Antibody design against a DUF1801 domain-containing protein from Thalassospira

Target, a DUF1801 domain-containing protein: MEVRGWIFELAATDPAIGKITETLKWGEPAWLTPSRSGTTIRADWKSKTAGQIAIYVNCQTDLIDRVRSHFEGILQCEGNRAIILPLDRPLPEGPVKTVLGWALTYHHDKRKR
Starting antibody, heavy chain variable domain (HC) and light chain variable domain (LC), each numbered sequentially from its first residue: VH: QVQLVQSGAEVKKPGASVKVSCKASGYNFDDYAISWVRQAPGQGLEWMGVITDSGNKFYAQKLQGRVTMTTDTSTSTAYMELRSLRSDDTAVYYCARDNELGMDVWGQGTTVTVSS VL: DIQMTQSPSSLSASVGDRVTITCRASEDIIYLLSWYQQKPGKAPKLLIYAIDDLQTGVPSRFSGSGSGTDFTLTISSLQPEDFATYYCQQLLETSTFGQGTKLEIK

Co-folded model of the target and the binder:
Amino acid sequence: MEVRGWIFELAATDPAIGKITETLKWGEPAWLTPSRSGTTIRADWKSKTAGQIAIYVNCQTDLIDRVRSHFEGILQCEGNRAIILPLDRPLPEGPVKTVLGWALTYHHDKRKR
Amino acid sequence: QVQLVQSGAEVKKPGASVKVSCKASGYNFDDYAISWVRQAPGQGLEWMGVITDSGNKFYAQKLQGRVTMTTDTSTSTAYMELRSLRSDDTAVYYCARDNELGMDVWGQGTTVTVSS
Amino acid sequence: DIQMTQSPSSLSASVGDRVTITCRASEDIIYLLSWYQQKPGKAPKLLIYAIDDLQTGVPSRFSGSGSGTDFTLTISSLQPEDFATYYCQQLLETSTFGQGTKLEIK
């Protein structure tokens, strides 16, 4: 719920993001930007790992590499597409919102002059 | 170096089942879904379904009830089983690595022939 | 299911021509559209994903455009190796392919 709220908050404050389409991708919540500003964000509960959620970005992006560089020791990453968030503690709002913002403007930032 | 290698050609009779394997190498198997696509002789591509990295399965409506997709993460292998085979199931069957935006790596294909 | 209709079903063109192939979805697929090339006896090859992003190793003469329900694959200067069948694919939740467009070189 908090992640969803942060996505809509970011879109409301940055006109480059525009409208958020909330849907399901393979049965999991997904957020897309019809404006093509960002890349798809998904959220999922790991079926074999209770007590955490994963935020997925497209594995074709460099976003997870960027998260590792910027948030070493703060955000846990898995593979080339996942950020793992334990639910037994408050979500780290600043770091998570920063990553969500990067995803929501991924293509916009890639095109900038 | 990313590679999907499928099991060999199969000849089956109507009513039988076929199970095609798809062994992945060169990447982290758990980061991607595997989609299955078939192509009847002289026809276009037909999406059959997907098994996700979390184990969820979504099948084309036409194939519901006849298809089962599974994975074995310890061997990085995906499987597709099609039951109650009919002559119109004769096709080349492909597995493909699915990155949610496209199928960027494909297996070589497995020819399944269903004949009486 | 979302239907994907390609146009034309086939076409002939000369080396150097600019070629366009269109794909129409029966409902809004946002940007979840990819294009594939398939040569006889071979597996399909991903050309373009997310409407207009070129897959690694694909020549820059290939490009994509469109939005919502209407999409176009363009080959800016046709080469002899571009003889193939081209498919669009929607990837919203489940997937469907267009029926294919066979490109023949004159």
């Amino acid at each position: 719920m908090e992640v969803r709220g942060w996505i809509f908050e970011l879109a409301a404050t940055d006109p480059a993001i525009g409208k958020i389409t909330e849907t399901l991708k393979w049965g999991e919540p997904a957020w897309l930007t019809p404006s093509r500003s960002g890349t798809t964000i998904r959220a999922d509960w790991k079926s074999k790992t209770a007590g955490q959620i994963a935020i997925y970005v497209n594995c074709q992006t460099d976003l997870i590499d960027r998260v590792r560089s910027h948030f070493e020791g703060i955000l846990q990453c898995e593979g080339n597409r996942a950020i793992i968030l334990p639910l037994d503690r408050p979500l780290p709002e600043g770091p998570v919102k920063t990553v969500l913002g990067w995803a929501l403007t991924y293509h916009h930032d890639k095109r900038k002059r | 170096q990313v590679q999907l290698v499928q099991s060999g050609a199969e000849v089956k009779k109507p009513g039988a089942s076929v199970k095609v394997s798809c062994k992945a190498s060169g990447y982290n198997f758990d980061d991607y879904a595997i989609s299955w696509v078939r192509q009847a002789p002289g026809q276009g591509l037909e999406w059959m379904g997907v098994i996700t990295d979390s184990g969820n399965k979504f099948y084309a409506q036409k194939l519901q009830g006849r298809v089962t997709m599974t994975t074995d993460t310890s061997t990085s292998t995906a499987y597709m089983e099609l039951r109650s085979l009919r002559s119109d199931d004769t096709a080349v069957y492909y597995c493909a690595r699915d990155n949610e935006l496209g199928m960027d790596v494909w297996g070589q294909g497995t020819t399944v022939t269903v004949s009486s | 299911d979302i239907q994907m209709t390609q146009s034309p079903s086939s076409l002939s063109a000369s080396v150097g021509d600019r070629v366009t192939i269109t794909c129409r979805a029966s409902e809004d697929i946002i940007y979840l559209l990819s294009w594939y090339q398939q040569k006889p006896g071979k597996a399909p090859k991903l050309l373009i994903y997310a409407i207009d992003d070129l897959q690694t190793g694909v020549p820059s003469r290939f490009s994509g455009s469109g939005s919502g329900t209407d999409f176009t694959l363009t080959i800016s200067s046709l080469q002899p190796e571009d003889f193939a069948t081209y498919y669009c694919q929607q990837l919203l939740e489940t997937s469907t392919f267009g029926q294919g467009t066979k490109l023949e070189i004159k």

Every structure and every binding outcome described here was computed, and nothing was measured in the laboratory.

The first step joined two replacements, HC N99K + LC Y31R, and was predicted to be deleterious against the template, meaning the best design so far. HC Asn99, in CDR-H3, had made a backbone H-bond to target Asn58 and packed against target Gln60. LC Tyr31, in CDR-L1, had lain against target Leu32, Thr33 and Arg36 and H-bonded to Thr40. Neither new side chain could be placed dependably. One likely factor is that LC Arg31 brought a positive charge towards target Arg36, but the pair doesn't show which replacement did the harm. The template was kept.

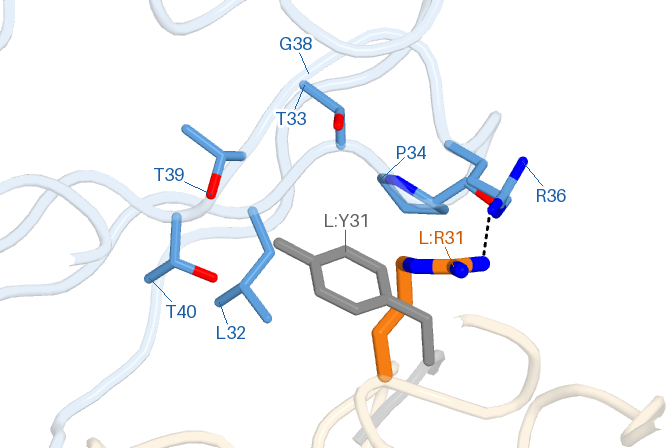
Close-up of LC Y31R, with the old side chain in gray, the new one in orange and the target's residues, including Leu32, Thr33, Arg36 and Thr40, in blue. Here and below, any dashes link polar atoms that lie close in one sampled model; the text follows the consensus of the predictions, so the two can differ.

Next came HC T52F, in CDR-H2, which made a poorer predicted binder, so the template stood. HC Thr52 had rested against target Trp26. The model gave no reliable position for the phenylalanine, so its contacts can't be read. Its size is the plainest suspect: a large ring may not have fitted where threonine had.

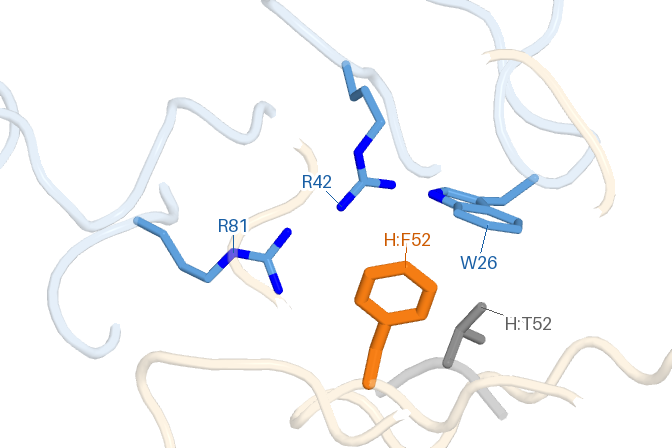
Close-up of HC T52F with target Trp26, Arg42 and Arg81.

LC I51P, in CDR-L2, was predicted to be neutral, and the template didn't change. LC Ile51 had hardly met the target, coming only slightly near Arg36, while LC Pro51 packed against that arginine. On the other chain, HC Asp31 gained packing on target Gly79 and Asn80, and HC Tyr32 an H-bond to Gln60. These additions brought no clear predicted gain, perhaps because position 51 sits at the margin of the interface.

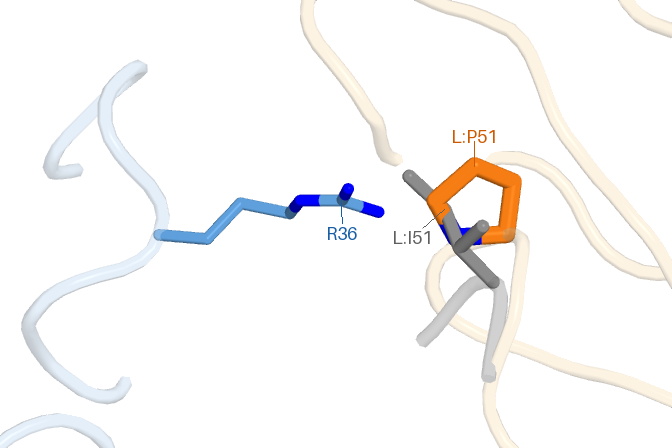
Close-up of LC I51P with target Arg36.

The step after that was LC Y31D, and it was expected to hurt binding; the template was retained. LC Tyr31 had covered target Leu32, Thr33 and Arg36 and H-bonded to Thr40, whereas the aspartate had no dependable placement. An acid near target Arg36 might sound attractive, but any such attraction apparently didn't make up for the lost aromatic surface.

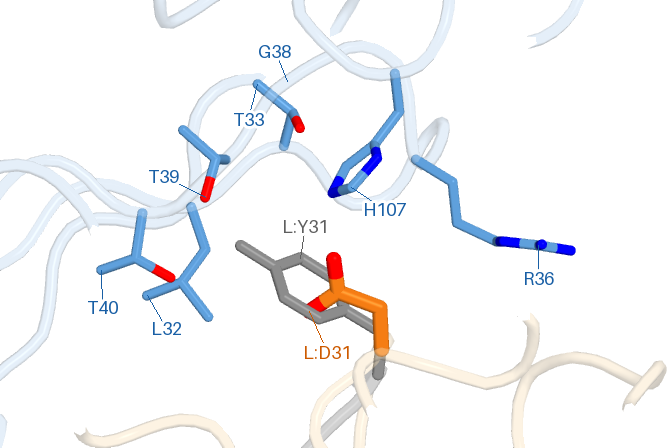
Close-up of LC Y31D with target Leu32, Thr33, Arg36 and Thr40 among the residues drawn.

HC D30A + LC L91S followed, and the pair was predicted to stabilize the complex by a large margin. Both replacements were carried into the template. The contacts explain little of this. HC residue 30, in CDR-H1, had no steady contact with the target before or after, and LC residue 91, in CDR-L3, kept its backbone H-bond to target Lys25. Nearby, HC Glu100 gained a backbone H-bond to Lys25, while LC Glu93 gained packing on Thr23 and lost a backbone H-bond to Trp26. Serine may suit the surroundings of a charged lysine better than greasy leucine does, but the two replacements were never separated.

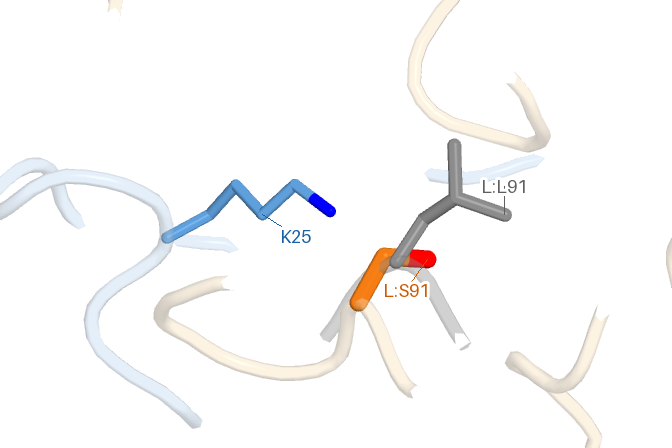
Close-up of LC L91S with target Lys25.

LC A50L + LC S91T was then predicted to be tolerated, with no real change in binding, and the template stayed as it was. LC Leu50, in CDR-L2, preserved the backbone H-bond that LC Ala50 had made to target Arg36. LC Thr91 kept the backbone H-bond to Lys25 and added one from its side chain. Threonine is still small and polar like serine, which may be why it was accepted.

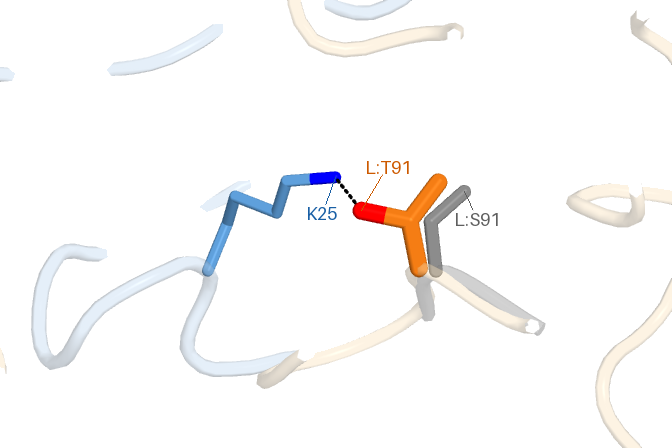
Close-up of LC S91T with target Lys25.

In HC F58S + HC E100D, one replacement fell in CDR-H2 and the other in CDR-H3. Together they were predicted to be neutral, and neither was carried forward. HC Phe58 had packed on target Trp26 and Gly27; HC Ser58 touched only Trp26. HC Glu100 had formed salt bridges with Arg42 and Arg81, while HC Asp100 paired with Lys25 and Arg42 and kept the backbone H-bond to Lys25. The retained negative charge probably helped to hold binding level, though opposing effects could be hidden in the pair.

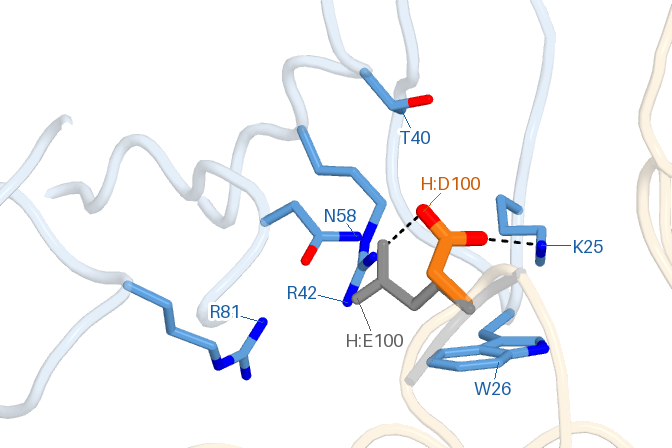
Close-up of HC E100D with target Lys25, Trp26, Arg42 and Arg81 among the residues drawn.

HC N99L + LC S91Y was predicted to be damaging, and the template was kept. HC Asn99 had made a backbone H-bond to target Asn58 and a side-chain H-bond to Gln60; HC Leu99 lost both and merely packed on Gln60. LC Tyr91 kept the backbone H-bond to Lys25 and even added contacts with Lys25 and Trp26. A greasy leucine can't replace asparagine's polar contact, which may account for part of the loss, but the share of each replacement is unknown.

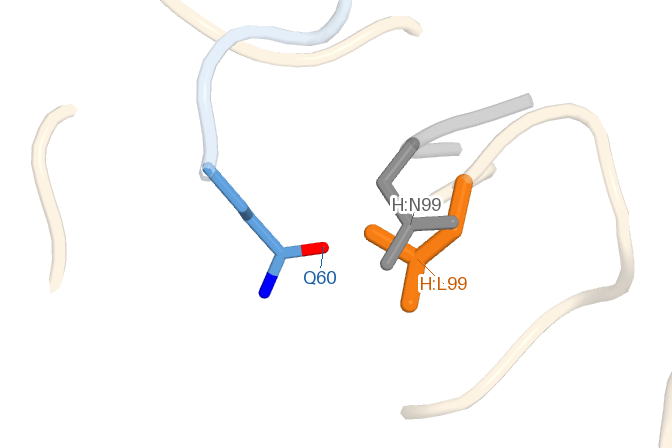
Close-up of HC N99L with target Gln60.

LC Y31F was predicted to leave binding about the same, so the template went on unaltered. LC Tyr31 had been packing on target Leu32 and Arg36. LC Phe31 did likewise and also reached Pro34. The two side chains differ only by a hydroxyl, so the ring seems to matter more here than the polar group.

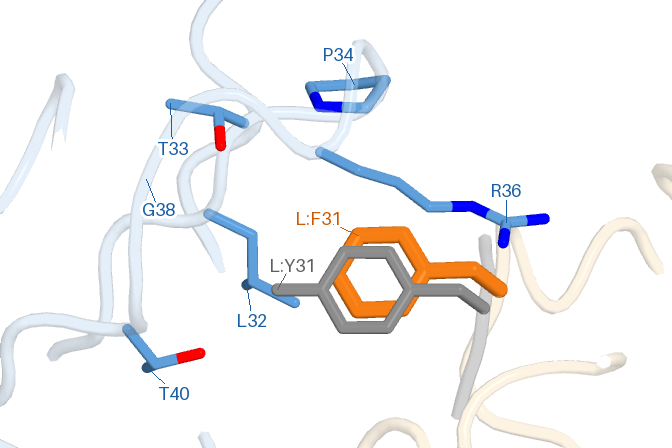
Close-up of LC Y31F with target Leu32, Pro34 and Arg36 among the residues drawn.

With HC A33Y + HC E100D, the complex was predicted to be strongly destabilized, and the template was retained. HC Tyr33, in CDR-H1, still packed on target Trp26 and gained an H-bond to Arg42. HC Asp100 kept a salt bridge with Arg42 and formed one with Lys25, but lost the backbone H-bond to Lys25 and the contacts with Trp26 and Arg81. HC Asp53 also lost its salt bridge with Arg42 and came near Glu28, a like charge. Since HC E100D had been tolerated in another pair, the bulk of HC Tyr33 is the likelier cause, though this isn't proven.

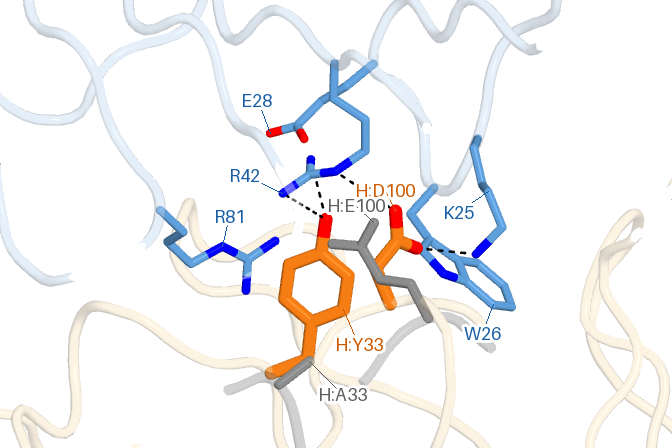
Close-up of HC A33Y and HC E100D with target Lys25, Trp26, Glu28, Arg42 and Arg81.

HC D31Y + LC L92I gave a poorer predicted binder, leaving the template in place. HC Asp31, in CDR-H1, had used its side chain to H-bond to the backbone of target Asn80 and its own backbone to H-bond to Arg81. HC Tyr31 only packed on Gly79 and Asn80. LC residue 92, in CDR-L3, made the same marginal contact with Thr23 and Lys25 either way. The loss of a negative charge near Arg81 is a plausible reason, although LC L92I can't be excluded.

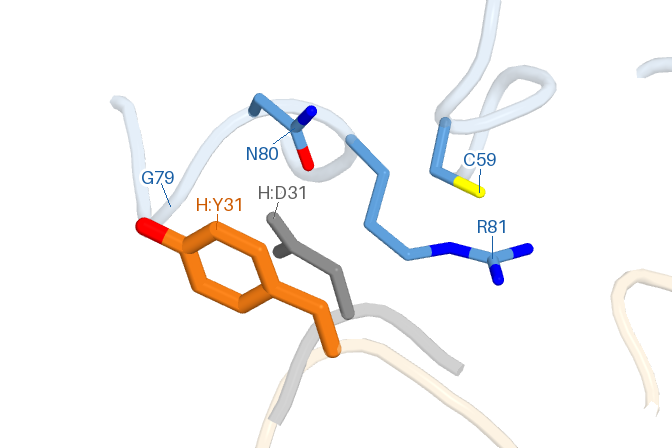
Close-up of HC D31Y with target Cys59, Gly79, Asn80 and Arg81.

LC E93I, in CDR-L3, was expected to hurt and wasn't adopted. LC Glu93 had packed on target Thr23 and Leu24, and its side chain had H-bonded to the backbone of Leu24. LC Ile93 kept only the backbone-to-backbone H-bond with Trp26. Isoleucine's side chain can't form H-bonds, which fits the predicted loss, and here a single replacement was responsible.

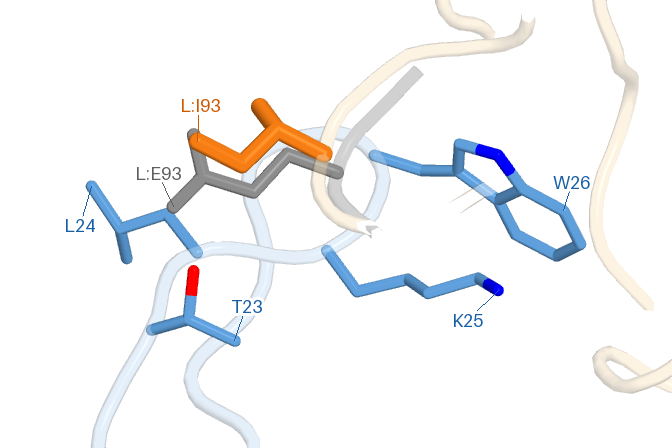
Close-up of LC E93I with target Thr23, Leu24, Lys25 and Trp26.

LC L92I + LC E93L was likewise tried on the template, and was predicted to be deleterious; neither replacement was kept. LC Ile92 remained at the fringe of the contact. LC Leu93 still packed on target Leu24 and held the backbone H-bond with Trp26, but the side-chain H-bond to Leu24 and the packing on Thr23 were gone. Leucine's lack of polarity probably contributed, with the effect of LC L92I unresolved.

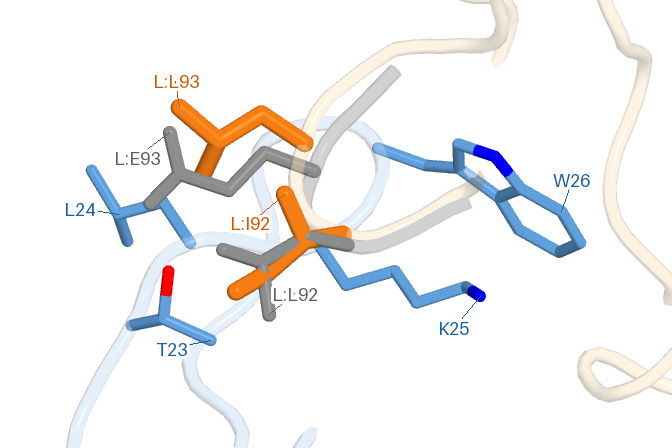
Close-up of LC L92I and LC E93L with target Thr23, Leu24, Lys25 and Trp26.

HC N99Y + LC S91Y was predicted to destabilize the complex, and the template was unchanged. HC Tyr99 kept the backbone H-bond to target Asn58 and packed on Gln60, but lost the side-chain H-bond to Gln60. LC Tyr91 kept its backbone H-bond to Lys25, and LC Glu93 lost its H-bond to the backbone of Leu24. Two much larger side chains may have strained the fit, but the pair can't say which mattered more.

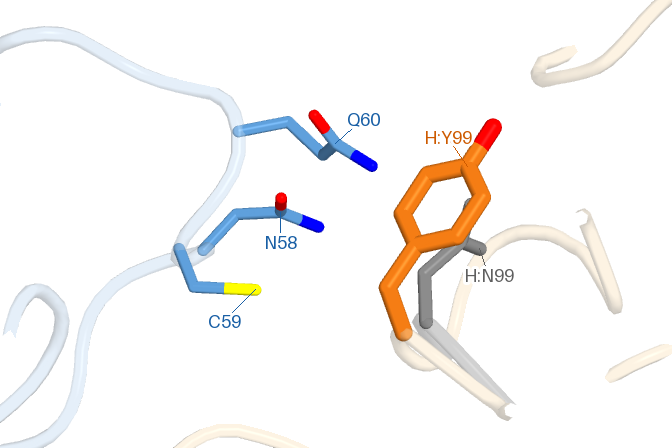
Close-up of HC N99Y with target Asn58, Cys59 and Gln60.

HC T52A was predicted to be beneficial, and the alanine was carried forward in a new template. HC Ala52 went on packing against target Trp26. Around it, HC Tyr32 gained an H-bond to Gln60 and HC Ala30 a backbone H-bond to Arg81, while HC Asp53 lost its salt bridge with Arg81 and HC Asn56 its H-bond to Glu28. The contact changes point both ways. A smaller side chain may simply sit more comfortably beside Trp26, in keeping with the poor prediction for phenylalanine.

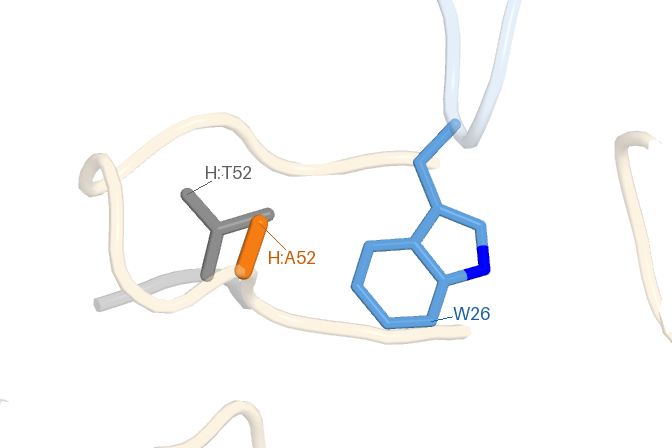
Close-up of HC T52A with target Trp26.

HC Y32W, in CDR-H1, was predicted to be neutral, and the tyrosine stayed in the template. Both side chains packed on target Cys59 and Gln60, but the tryptophan lost the H-bond to Gln60. HC Asn99 and HC Asp104 also lost contacts with Gln60, while HC Glu100 gained packing on Lys25. An aromatic ring of either kind seems to be enough here.

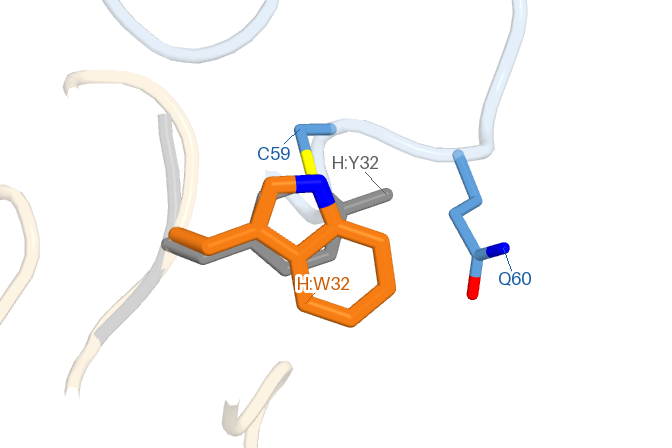
Close-up of HC Y32W with target Cys59 and Gln60.

HC A33K + LC E93L was predicted to be severely damaging, and the template was kept. HC Lys33 packed on target Trp26 and formed a salt bridge with Glu28, but its positive charge also lay close to Arg42 and Arg81. LC Leu93 lost the side-chain contacts of LC Glu93 with Thr23 and Leu24. Repulsion between like charges probably weighed against the lysine, yet the pair leaves the blame shared.

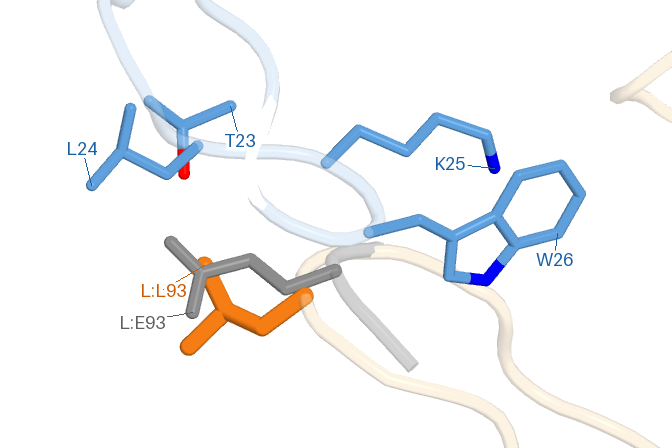
Close-up of LC E93L with target Thr23, Leu24, Lys25 and Trp26.

LC Y31R was tested by itself on the template and was a much poorer predicted binder, so it was rejected. LC Tyr31 had packed on target Arg36, and the arginine found no dependable position. Losing the ring while adding a positive charge near Arg36 is a reasonable explanation.

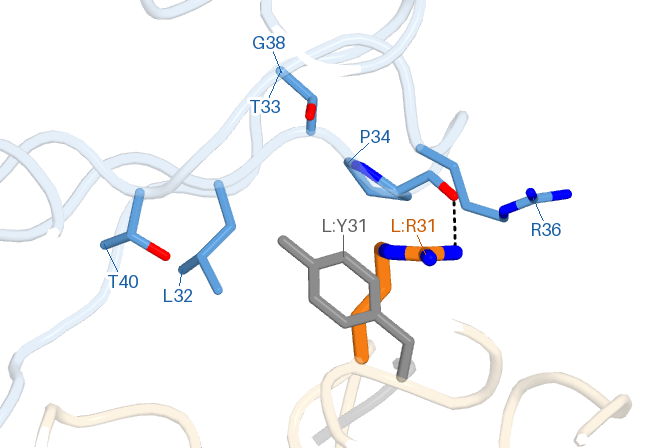
Close-up of LC Y31R with target Leu32, Thr33, Pro34 and Arg36 among the residues drawn.

The best design was therefore the starting antibody with HC D30A, LC L91S and HC T52A, and it was predicted to bind far better than the start. Final antibody, HC and LC: VH: QVQLVQSGAEVKKPGASVKVSCKASGYNFADYAISWVRQAPGQGLEWMGVIADSGNKFYAQKLQGRVTMTTDTSTSTAYMELRSLRSDDTAVYYCARDNELGMDVWGQGTTVTVSS VL: DIQMTQSPSSLSASVGDRVTITCRASEDIIYLLSWYQQKPGKAPKLLIYAIDDLQTGVPSRFSGSGSGTDFTLTISSLQPEDFATYYCQQSLETSTFGQGTKLEIK

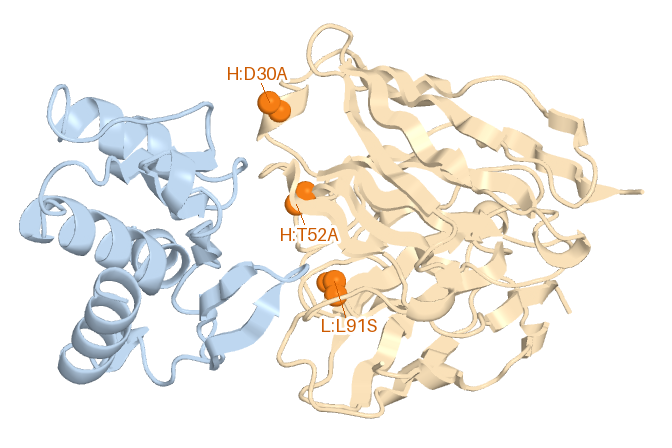
The whole final complex, with the target in pale blue, the binder in pale orange and the side chains that differ from the start as orange spheres.

What the predictions favor is a binder that settles compact side chains around target Trp26 and sets acids against the target's arginines. At HC 52, small is preferred: alanine was better than threonine, and phenylalanine worse. HC 33 also seems to want its alanine, since tyrosine and lysine both appeared in strongly unfavorable steps, though never alone.

Facing target Arg42 and Arg81, the acids HC Asp31, Asp53 and Glu100 are worth keeping. Aspartate at HC 100 was tolerated in one pair but not in another, and HC Asp53 was never varied. On the light chain, Asp52 and Asp53 form salt bridges with Arg36 and were also left untested.

LC 31 wants an aromatic ring. Phenylalanine matched tyrosine, while aspartate and arginine were each predicted to be worse on their own. HC 32 accepts tyrosine or tryptophan. LC 93 favors glutamate, whose side chain reaches Thr23 and Leu24: isoleucine alone was worse, and leucine fared badly in two pairs. HC 99 probably favors asparagine, as lysine, leucine and tyrosine all came in poorer pairs. At LC 91, a small polar residue looks suitable, but serine arrived together with HC D30A, and tyrosine was tried only alongside changes at HC 99.

The things to avoid are added positive charge near Arg36, Arg42 or Arg81, bulk at HC 52 and probably HC 33, and greasy replacements for LC Glu93. Extra contacts alone are a weak guide, since several steps gained them without any predicted benefit.